# Binding the strands and loops of an Enterococcus KTSC protein

This site on a KTSC domain-containing protein from Enterococcus mixes aromatic rings with polar groups. Its strands and a helix present tyrosines, histidines and a phenylalanine, while its loops carry serines, asparagines and a lysine. A binder has to cover the rings and still supply partners for the polar groups it shields from water.

Target sequence: MDMIPVSSSNMVAAGYDSSSQELTVQFQNGAYTHLGVPQYVYDGLMSSPSKGSYYHQNIKRYPYRHGY

Starting minibinder, 85 residues: SPSEEQKAKVLEGLLEMAEKGGADSFKDFLDKFWDGDEEGARAFKRLLRALAEALGMSEEEVFDAIHEVYDEFEAALEELAKRRQ

Co-folded model of the target and the binder:
């Protein structure tokens, strides 16, 4: 999965693997890989003006594992 | 992963900070953190450091615990905000 750096004070990078539907977000203090995430949710994240807020509202509720 | 005891202590610490500082002010701080505001990020870093020192945990362990208990904390914070003091 290719991690794309983001311009945000709380989120460092995000990446998506469409074949596994896994979305990984890297924060300064930890990383989380969310499962079963549709492509349009990742597209929404990357186009959002506030990626941290988008994550909190739309992504965080997806089941996840710690790290990559 | 944080233990159940670590998660409980972090949740309690967050609620104590919210009670002392005011629930509405704490919600505003969290909104700024999620919005990527630099002041919000600095305040959150100070919170991580304070909890880590108080609980004998690393900042990474505290962040993991906050991430896991966040929905429960947010619900409790809303209840706190509804009470007038």
């Amino acid at each position: 999965m290719d991690m794309i750096p983001v311009s945000s004070s709380n989120m460092v990078a995000a990446g998506y693997d469409s074949s596994s539907q896994e979305l990984t977000v890297q924060f300064q203090n930890g990383a989380y890989t969310h499962l079963g995430v549709p492509q349009y949710v990742y597209d929404g994240l990357m186009s959002s003006p506030s990626k941290g807020s988008y994550y909190h509202q739309n992504i965080k509720r997806y089941p996840y594992r710690h790290g990559y | 992963s944080p233990s159940e005891e670590q998660k409980a202590k972090v949740l309690e610490g967050l609620l104590e900070m919210a009670e002392k500082g005011g629930a509405d002010s704490f919600k505003d701080f969290l909104d700024k953190f999620w919005d990527g505001d630099e002041e919000g990020a600095r305040a959150f870093k100070r919170l991580l450091r304070a909890l880590a020192e108080a609980l004998g945990m690393s900042e990474e362990e505290v962040f993991d615990a906050i991430h896991e208990v966040y929905d429960e904390f947010e619900a409790a914070l809303e209840e706190l905000a509804k009470r007038r003091q």

All structures and outcomes here are computed rather than measured, so real binding may differ.

At the start, binder Phe33 and Trp34 in helix 2 lie against target Asn10 and the target helix bearing Tyr55 and His56. Along binder helix 4, Phe63, Asp64 and His67 gather around target Tyr32, while Tyr70, Asp71 and Glu74 reach the patch formed by target His56 and Lys60. Each mutant edits the binder, starting from the best design so far, and is compared with that design.

## Helix 4 and the target's strands

Aspartate 64 to tyrosine gives what is predicted to be a worse binder. The aspartate hydrogen-bonds to target Tyr32, but the mutant cannot be placed reliably, so what the tyrosine does instead is unknown.

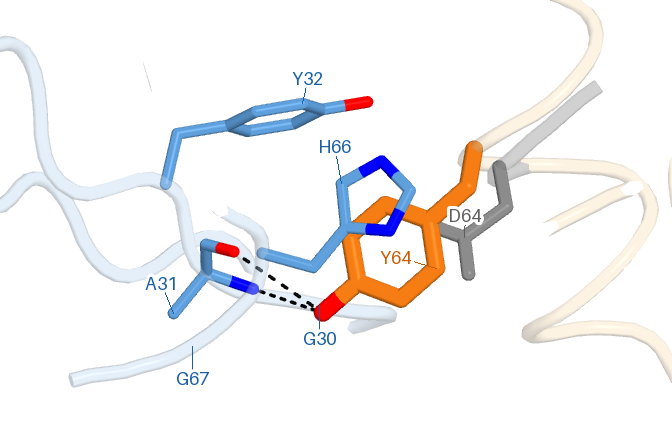
Aspartate 64 to tyrosine near target Gly30, Ala31, Tyr32 and His66, with the old side chain gray, the new one orange and target residues blue. Here and below, any dashes link polar atoms that lie close in one sampled model; the text goes by what most predictions agree on, which may be fewer bonds.

Glutamate 38 to aspartate, alanine 41 to lysine and phenylalanine 63 to arginine: predicted binding deteriorates sharply. In binder helix 3, Glu38 has no lasting contact and Ala41 only grazes target Ser9, whereas Phe63 in helix 4 rests on target Phe27, Asn29 and Tyr32. A charge on that partly aromatic patch may be costly, but no dependable complex emerges and no edit is isolated.

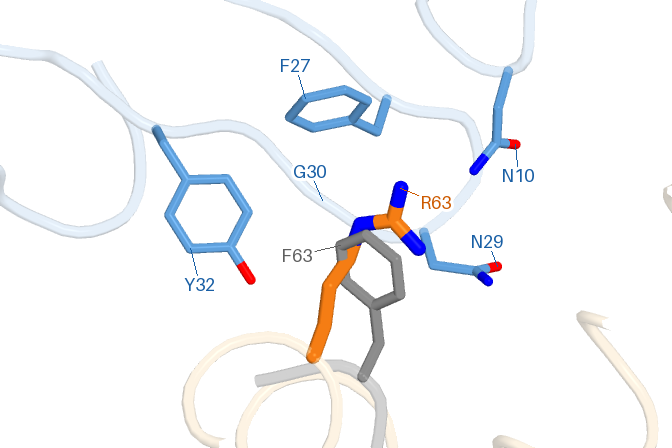
Phenylalanine 63 to arginine beside target Phe27, Asn29 and Tyr32.

Here serine 25 to arginine keeps modelled binding about steady. Neither side chain at this helix 2 position holds a contact with the target. Binder Ala41 settles against target Ser9 without evident benefit, and the starting design stays.

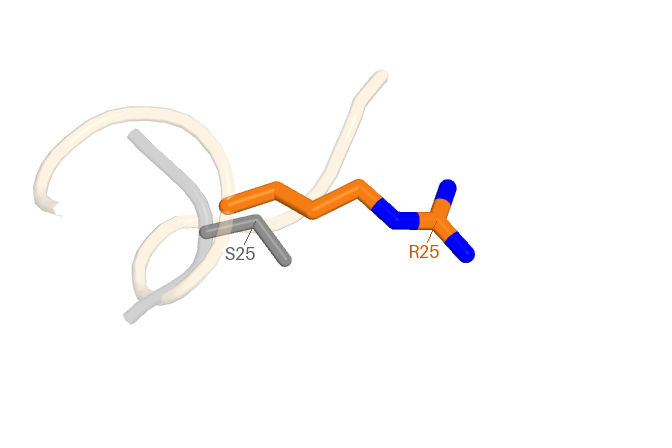
Serine 25 to arginine, with no target residue near enough to draw.

With glutamate 68 to aspartate, predicted affinity is greatly improved over the best design so far. The glutamate in helix 4 only brushes target Tyr64 and His66, while the aspartate hydrogen-bonds to both, and binder Asp64 now also leans on target His66. The charge is unchanged, so the shorter, less flexible side chain probably positions its carboxylate better. Asp68 is carried forward.

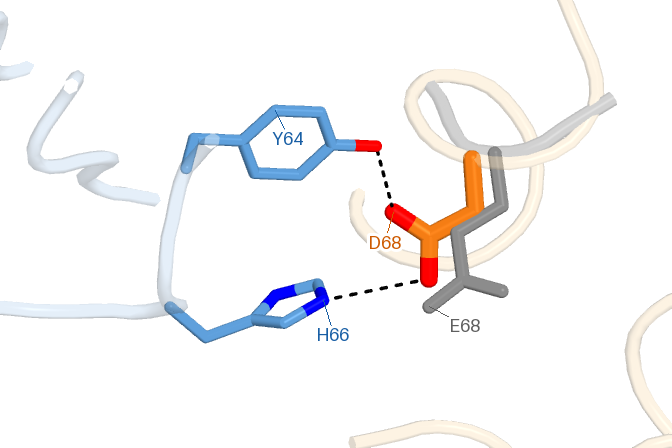
Glutamate 68 to aspartate beside target Tyr64 and His66.

Glutamate 59 to glutamine is expected to be a neutral change. Both side chains skim target Asn29 from helix 4, suggesting that the charge matters little here. The edit is not kept.

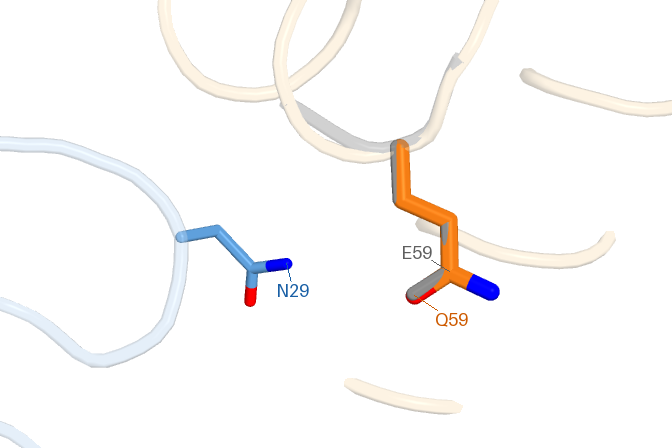
Glutamate 59 to glutamine near target Asn29.

Aspartate 64 to tyrosine, now alongside Asp68: computed binding deteriorates severely. The ring spreads over target Gly30, Tyr32 and His66 and hydrogen-bonds to the backbone of target Ala31. Despite this and some gains elsewhere, binder His67 loses its hold on target Tyr64, and binder Glu74 its hydrogen bond to target His56. Fitting the ring may disturb the rest of helix 4 in this design, and Asp64 stays.

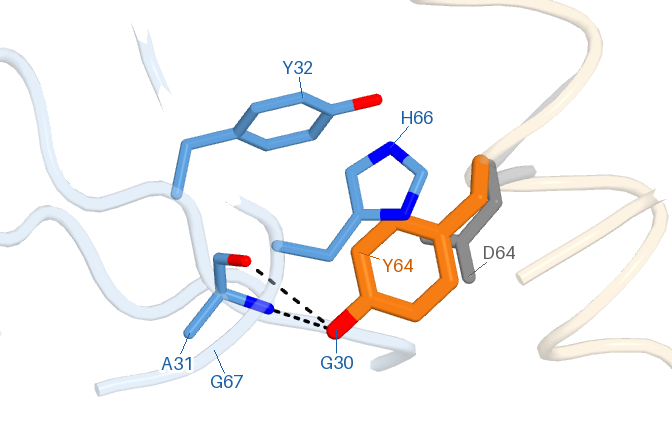
Aspartate 64 to tyrosine among target Gly30, Ala31, Tyr32 and His66.

## The aromatic residues of helices 2 and 4

Here phenylalanine 33 to asparagine, tryptophan 34 to leucine and phenylalanine 63 to methionine lower predicted binding greatly. Binder Phe33 covers target Asn10, Trp34 covers target Gly52, Tyr55 and His56, and Phe63 covers the patch around target Phe27. The mutant has no trustworthy placement. Losing so much flat packing surface is a plausible cause, though the blame cannot be divided.

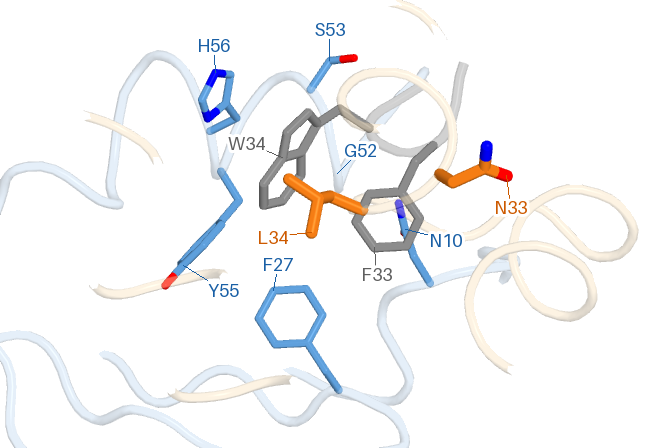
Tryptophan 34 to leucine and phenylalanine 33 to asparagine, laid onto the earlier design's pose near target Asn10, Gly52, Tyr55 and His56.

With phenylalanine 33 to tyrosine, glutamate 60 to glutamine and phenylalanine 63 to histidine, modelled affinity is improved. Tyr33 keeps the same contacts with target Asn10, and Gln60 in helix 4 eases away from target Asn29. His63 gives up target Gly30 but keeps the other packing and adds a hydrogen bond to target Tyr32. Binder Ser1 and Glu59 also gain hydrogen bonds, to target His66 and Asn29 respectively. No single edit can take the credit, and all three are carried forward.

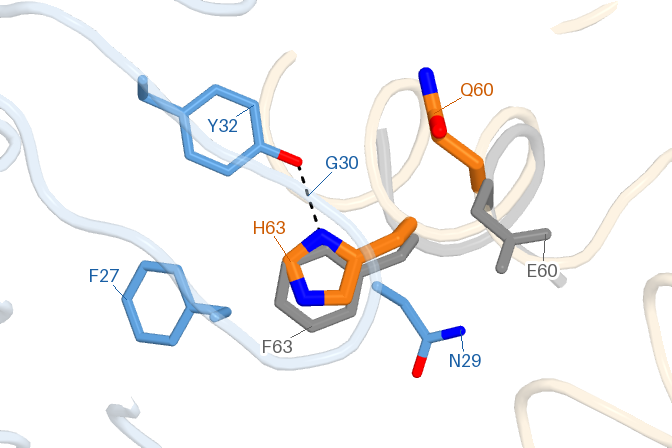
Phenylalanine 63 to histidine and glutamate 60 to glutamine beside target Phe27, Asn29, Gly30 and Tyr32.

Histidine 63 back to phenylalanine, aspartate 64 to tyrosine and tyrosine 70 to methionine make what is predicted to be a better binder. Phe63 trades the hydrogen bond for renewed contact with target Gly30. Binder Tyr64 again covers target Gly30, Tyr32 and His66 and bonds to the backbone of target Ala31. Met70 keeps contact with target Lys60 but leaves target His56. Nearby, binder His67 exchanges its hydrogen bond to target Tyr55 and its packing against target Lys60 for contact with target Phe27, and binder Asp68 gains a hydrogen bond to target Tyr32.

All three edits are kept. This design differs from the previous mutant carrying Tyr64 only by Tyr33, Gln60 and Met70, so the tyrosine's value appears to depend on its surroundings. A flexible methionine may let helix 4 accommodate it, but no mutant tests that alone.

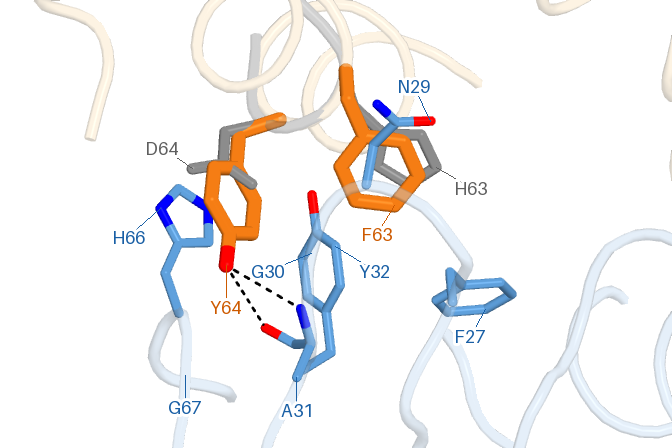
Histidine 63 to phenylalanine and aspartate 64 to tyrosine against target Phe27, Gly30, Ala31, Tyr32 and His66.

## The loop after helix 2 and the middle of helix 4

Aspartate 37 to proline, tyrosine 64 to phenylalanine and glutamate 74 to aspartate: predicted binding falls far below the best design so far. Proline restricts a loop position that lightly touches target Ser9, phenylalanine lacks the hydroxyl that bonds to target Ala31, and aspartate shortens the reach toward target His56. Any of these could matter, and the mutant's position is too uncertain to decide.

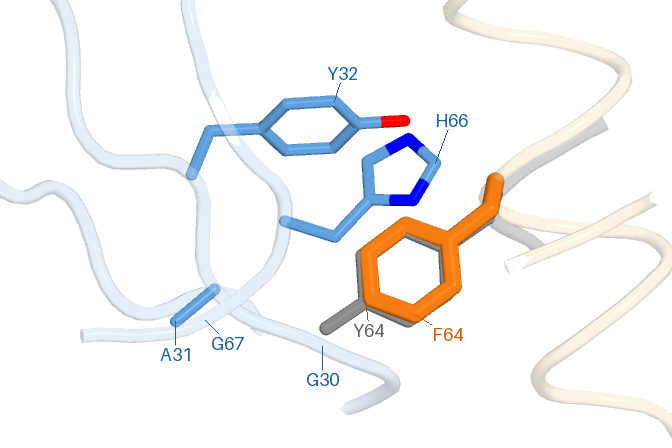
Tyrosine 64 to phenylalanine near target Gly30, Ala31, Tyr32 and His66.

Here glycine 36 to leucine lowers computed binding steeply. This loop residue still hydrogen-bonds to target Ser9, but the bond between their backbones disappears. Helix 4 also loses contacts with target Lys60 and His56, although binder Asp71 gains a salt bridge to that lysine. Glycine probably allows a close approach or backbone shape that leucine cannot match.

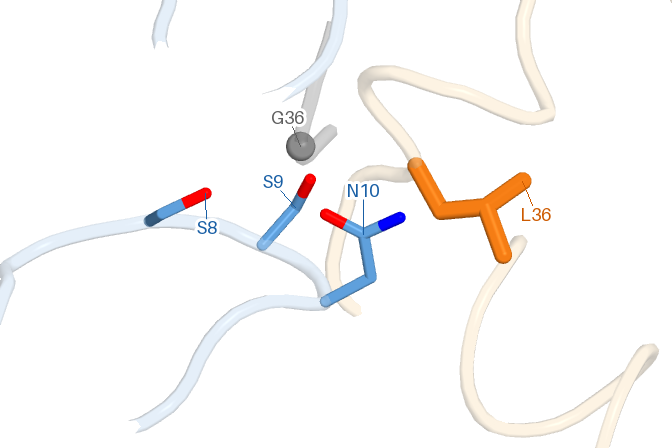
Glycine 36 to leucine beside target Ser8, Ser9 and Asn10.

With phenylalanine 63 to tryptophan, histidine 67 to asparagine and glutamate 74 to tyrosine, expected affinity is much diminished. The larger Trp63 reaches no new target residue, Asn67 keeps target Tyr32 but loses target Phe27 and Lys60, and Tyr74 finds nothing to replace the bond to target His56. Binder Tyr33 and Gly36 also lose backbone hydrogen bonds, suggesting that the combined edits unsettle the other side of the interface too.

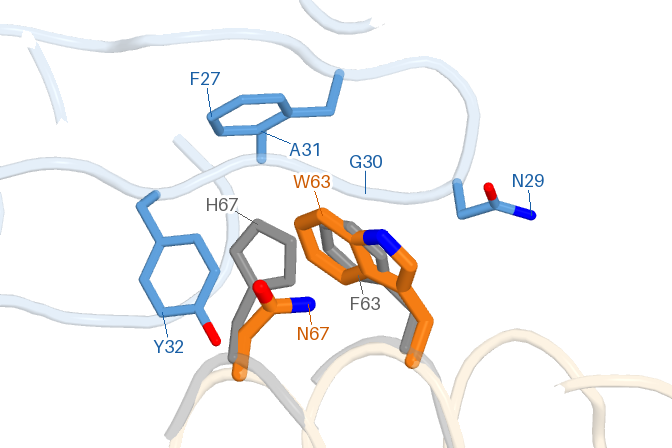
Phenylalanine 63 to tryptophan and histidine 67 to asparagine near target Phe27, Asn29, Gly30 and Tyr32.

Glycine 36 to glutamine, glutamine 60 to leucine and tyrosine 64 to serine are predicted to give a far worse binder, with no clear bound arrangement. Gln60 hardly meets target Asn29, so the likelier causes are the loss of the glycine beside target Ser9 and of the ring over target Tyr32 and His66.

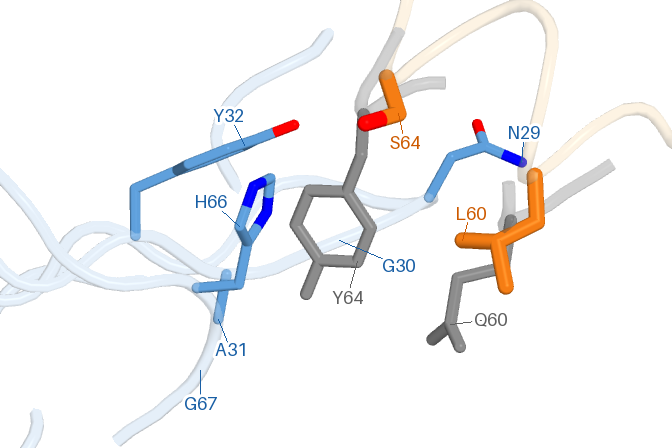
Tyrosine 64 to serine and glutamine 60 to leucine near target Asn29, Ala31, Tyr32 and His66.

Tyrosine 64 to arginine: modelled binding deteriorates heavily. Arginine retains contact with target His66 but abandons target Gly30, Ala31 and Tyr32. Binder His67 changes partners, Asp71 gains a salt bridge to target Lys60, and Gly36 loses its bond to the backbone of target Ser9. A flexible, charged chain seems a poor substitute for a flat ring tipped with a hydroxyl.

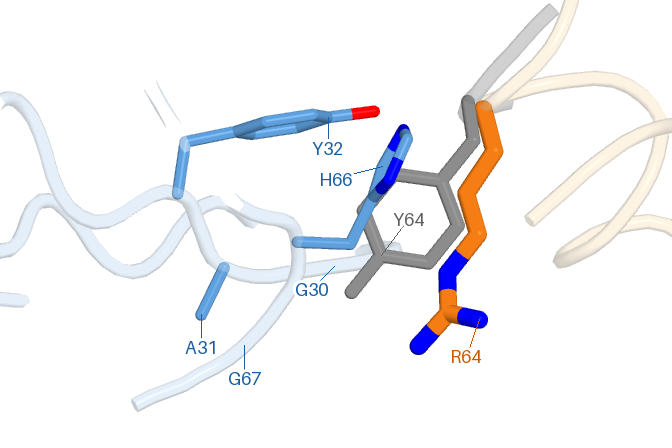
Tyrosine 64 to arginine beside target Gly30, Ala31, Tyr32 and His66.

## The target's loops around Asn29 and Ser50

Here aspartate 37 to proline, leucine 48 to arginine and phenylalanine 63 to leucine lower predicted binding by a wide margin. Binder Leu48 in helix 3 and Phe63 both rest against target Asn29, so the mutant adds charge and removes a ring in one area while stiffening the loop near target Ser9. It cannot be placed with confidence, and the effects remain unseparated.

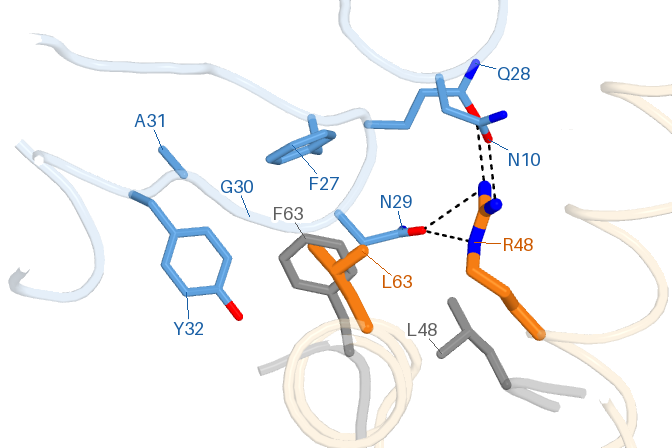
Phenylalanine 63 to leucine and leucine 48 to arginine near target Asn10, Phe27, Asn29 and Tyr32.

With glutamate 59 to proline, computed affinity is roughly retained. Only a glancing contact with target Asn29 goes. Proline often disrupts helices, but may be tolerated this early in helix 4. The edit is not adopted.

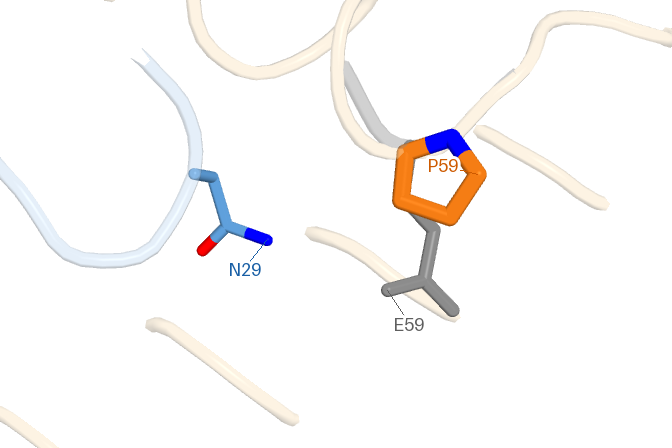
Glutamate 59 to proline near target Asn29.

Aspartate 35 to histidine, aspartate 37 to asparagine and aspartate 68 to leucine are expected to make a much worse binder. Binder Asp35 in helix 2 hydrogen-bonds to target Ser53 and, through its backbone, to target Ser50, while Asp37 makes little contact. Leucine cannot reproduce the hydrogen bonds from Asp68 to target Tyr32, Tyr64 and His66. Lost polar pairing is a reasonable explanation, but there is no reliable structure of the mutant to confirm it.

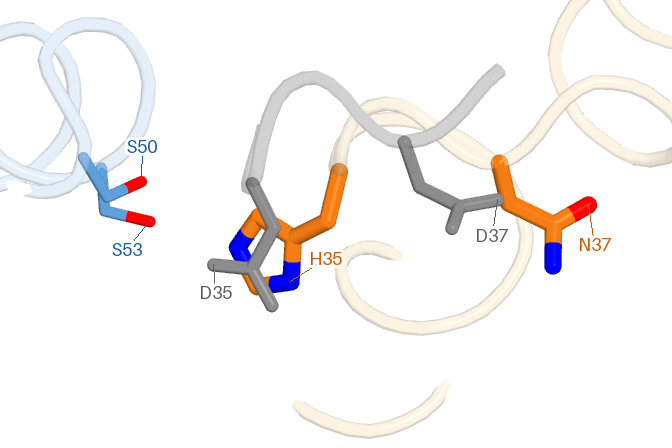
Aspartate 35 to histidine and aspartate 37 to asparagine, laid onto the earlier design's pose near target Ser50 and Ser53.

## The interface as a whole

The best design overall differs from the start by Tyr33, Gln60, Tyr64, Asp68 and Met70. It is predicted to bind far better than the starting design, and its interface is modelled with confidence.

Final sequence: SPSEEQKAKVLEGLLEMAEKGGADSFKDFLDKYWDGDEEGARAFKRLLRALAEALGMSEQEVFYAIHDVMDEFEAALEELAKRRQ

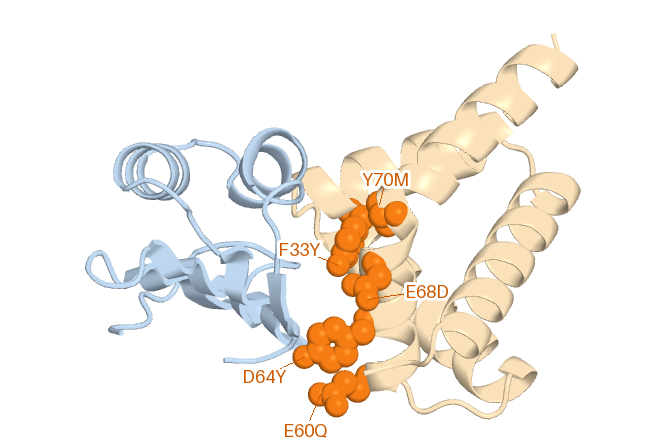
The final complex, with the target pale blue, the binder pale orange and the side chains that differ from the start as orange spheres.

The predictions favor a helix 4 that lays rings across the target's strands, with a short acid beside them. Binder Asp68, bonded to target Tyr32, Tyr64 and His66, is the only gain traced to a single edit. Position 63 suits phenylalanine or histidine against target Phe27 and Tyr32. Position 64 suits a tyrosine reaching the backbone of target Ala31 in the design carrying Tyr33, Gln60 and Met70, but the same edit is unfavorable in both designs lacking them.

On the other side, the predictions favor keeping an aromatic residue at binder position 33, Trp34 and Asp35 against the target helix, and Gly36 beside target Ser9. The case for Trp34 and Asp35, as for binder Leu48, His67 and Glu74, rests on contacts and combined edits and is less certain.

The clearest things to avoid are a bulky side chain at binder position 36 and arginine in place of binder Tyr64. The edits tried at positions 25 and 59 make little predicted difference. Any new contact is best judged across the whole interface, since a local gain can come with losses farther along the binder.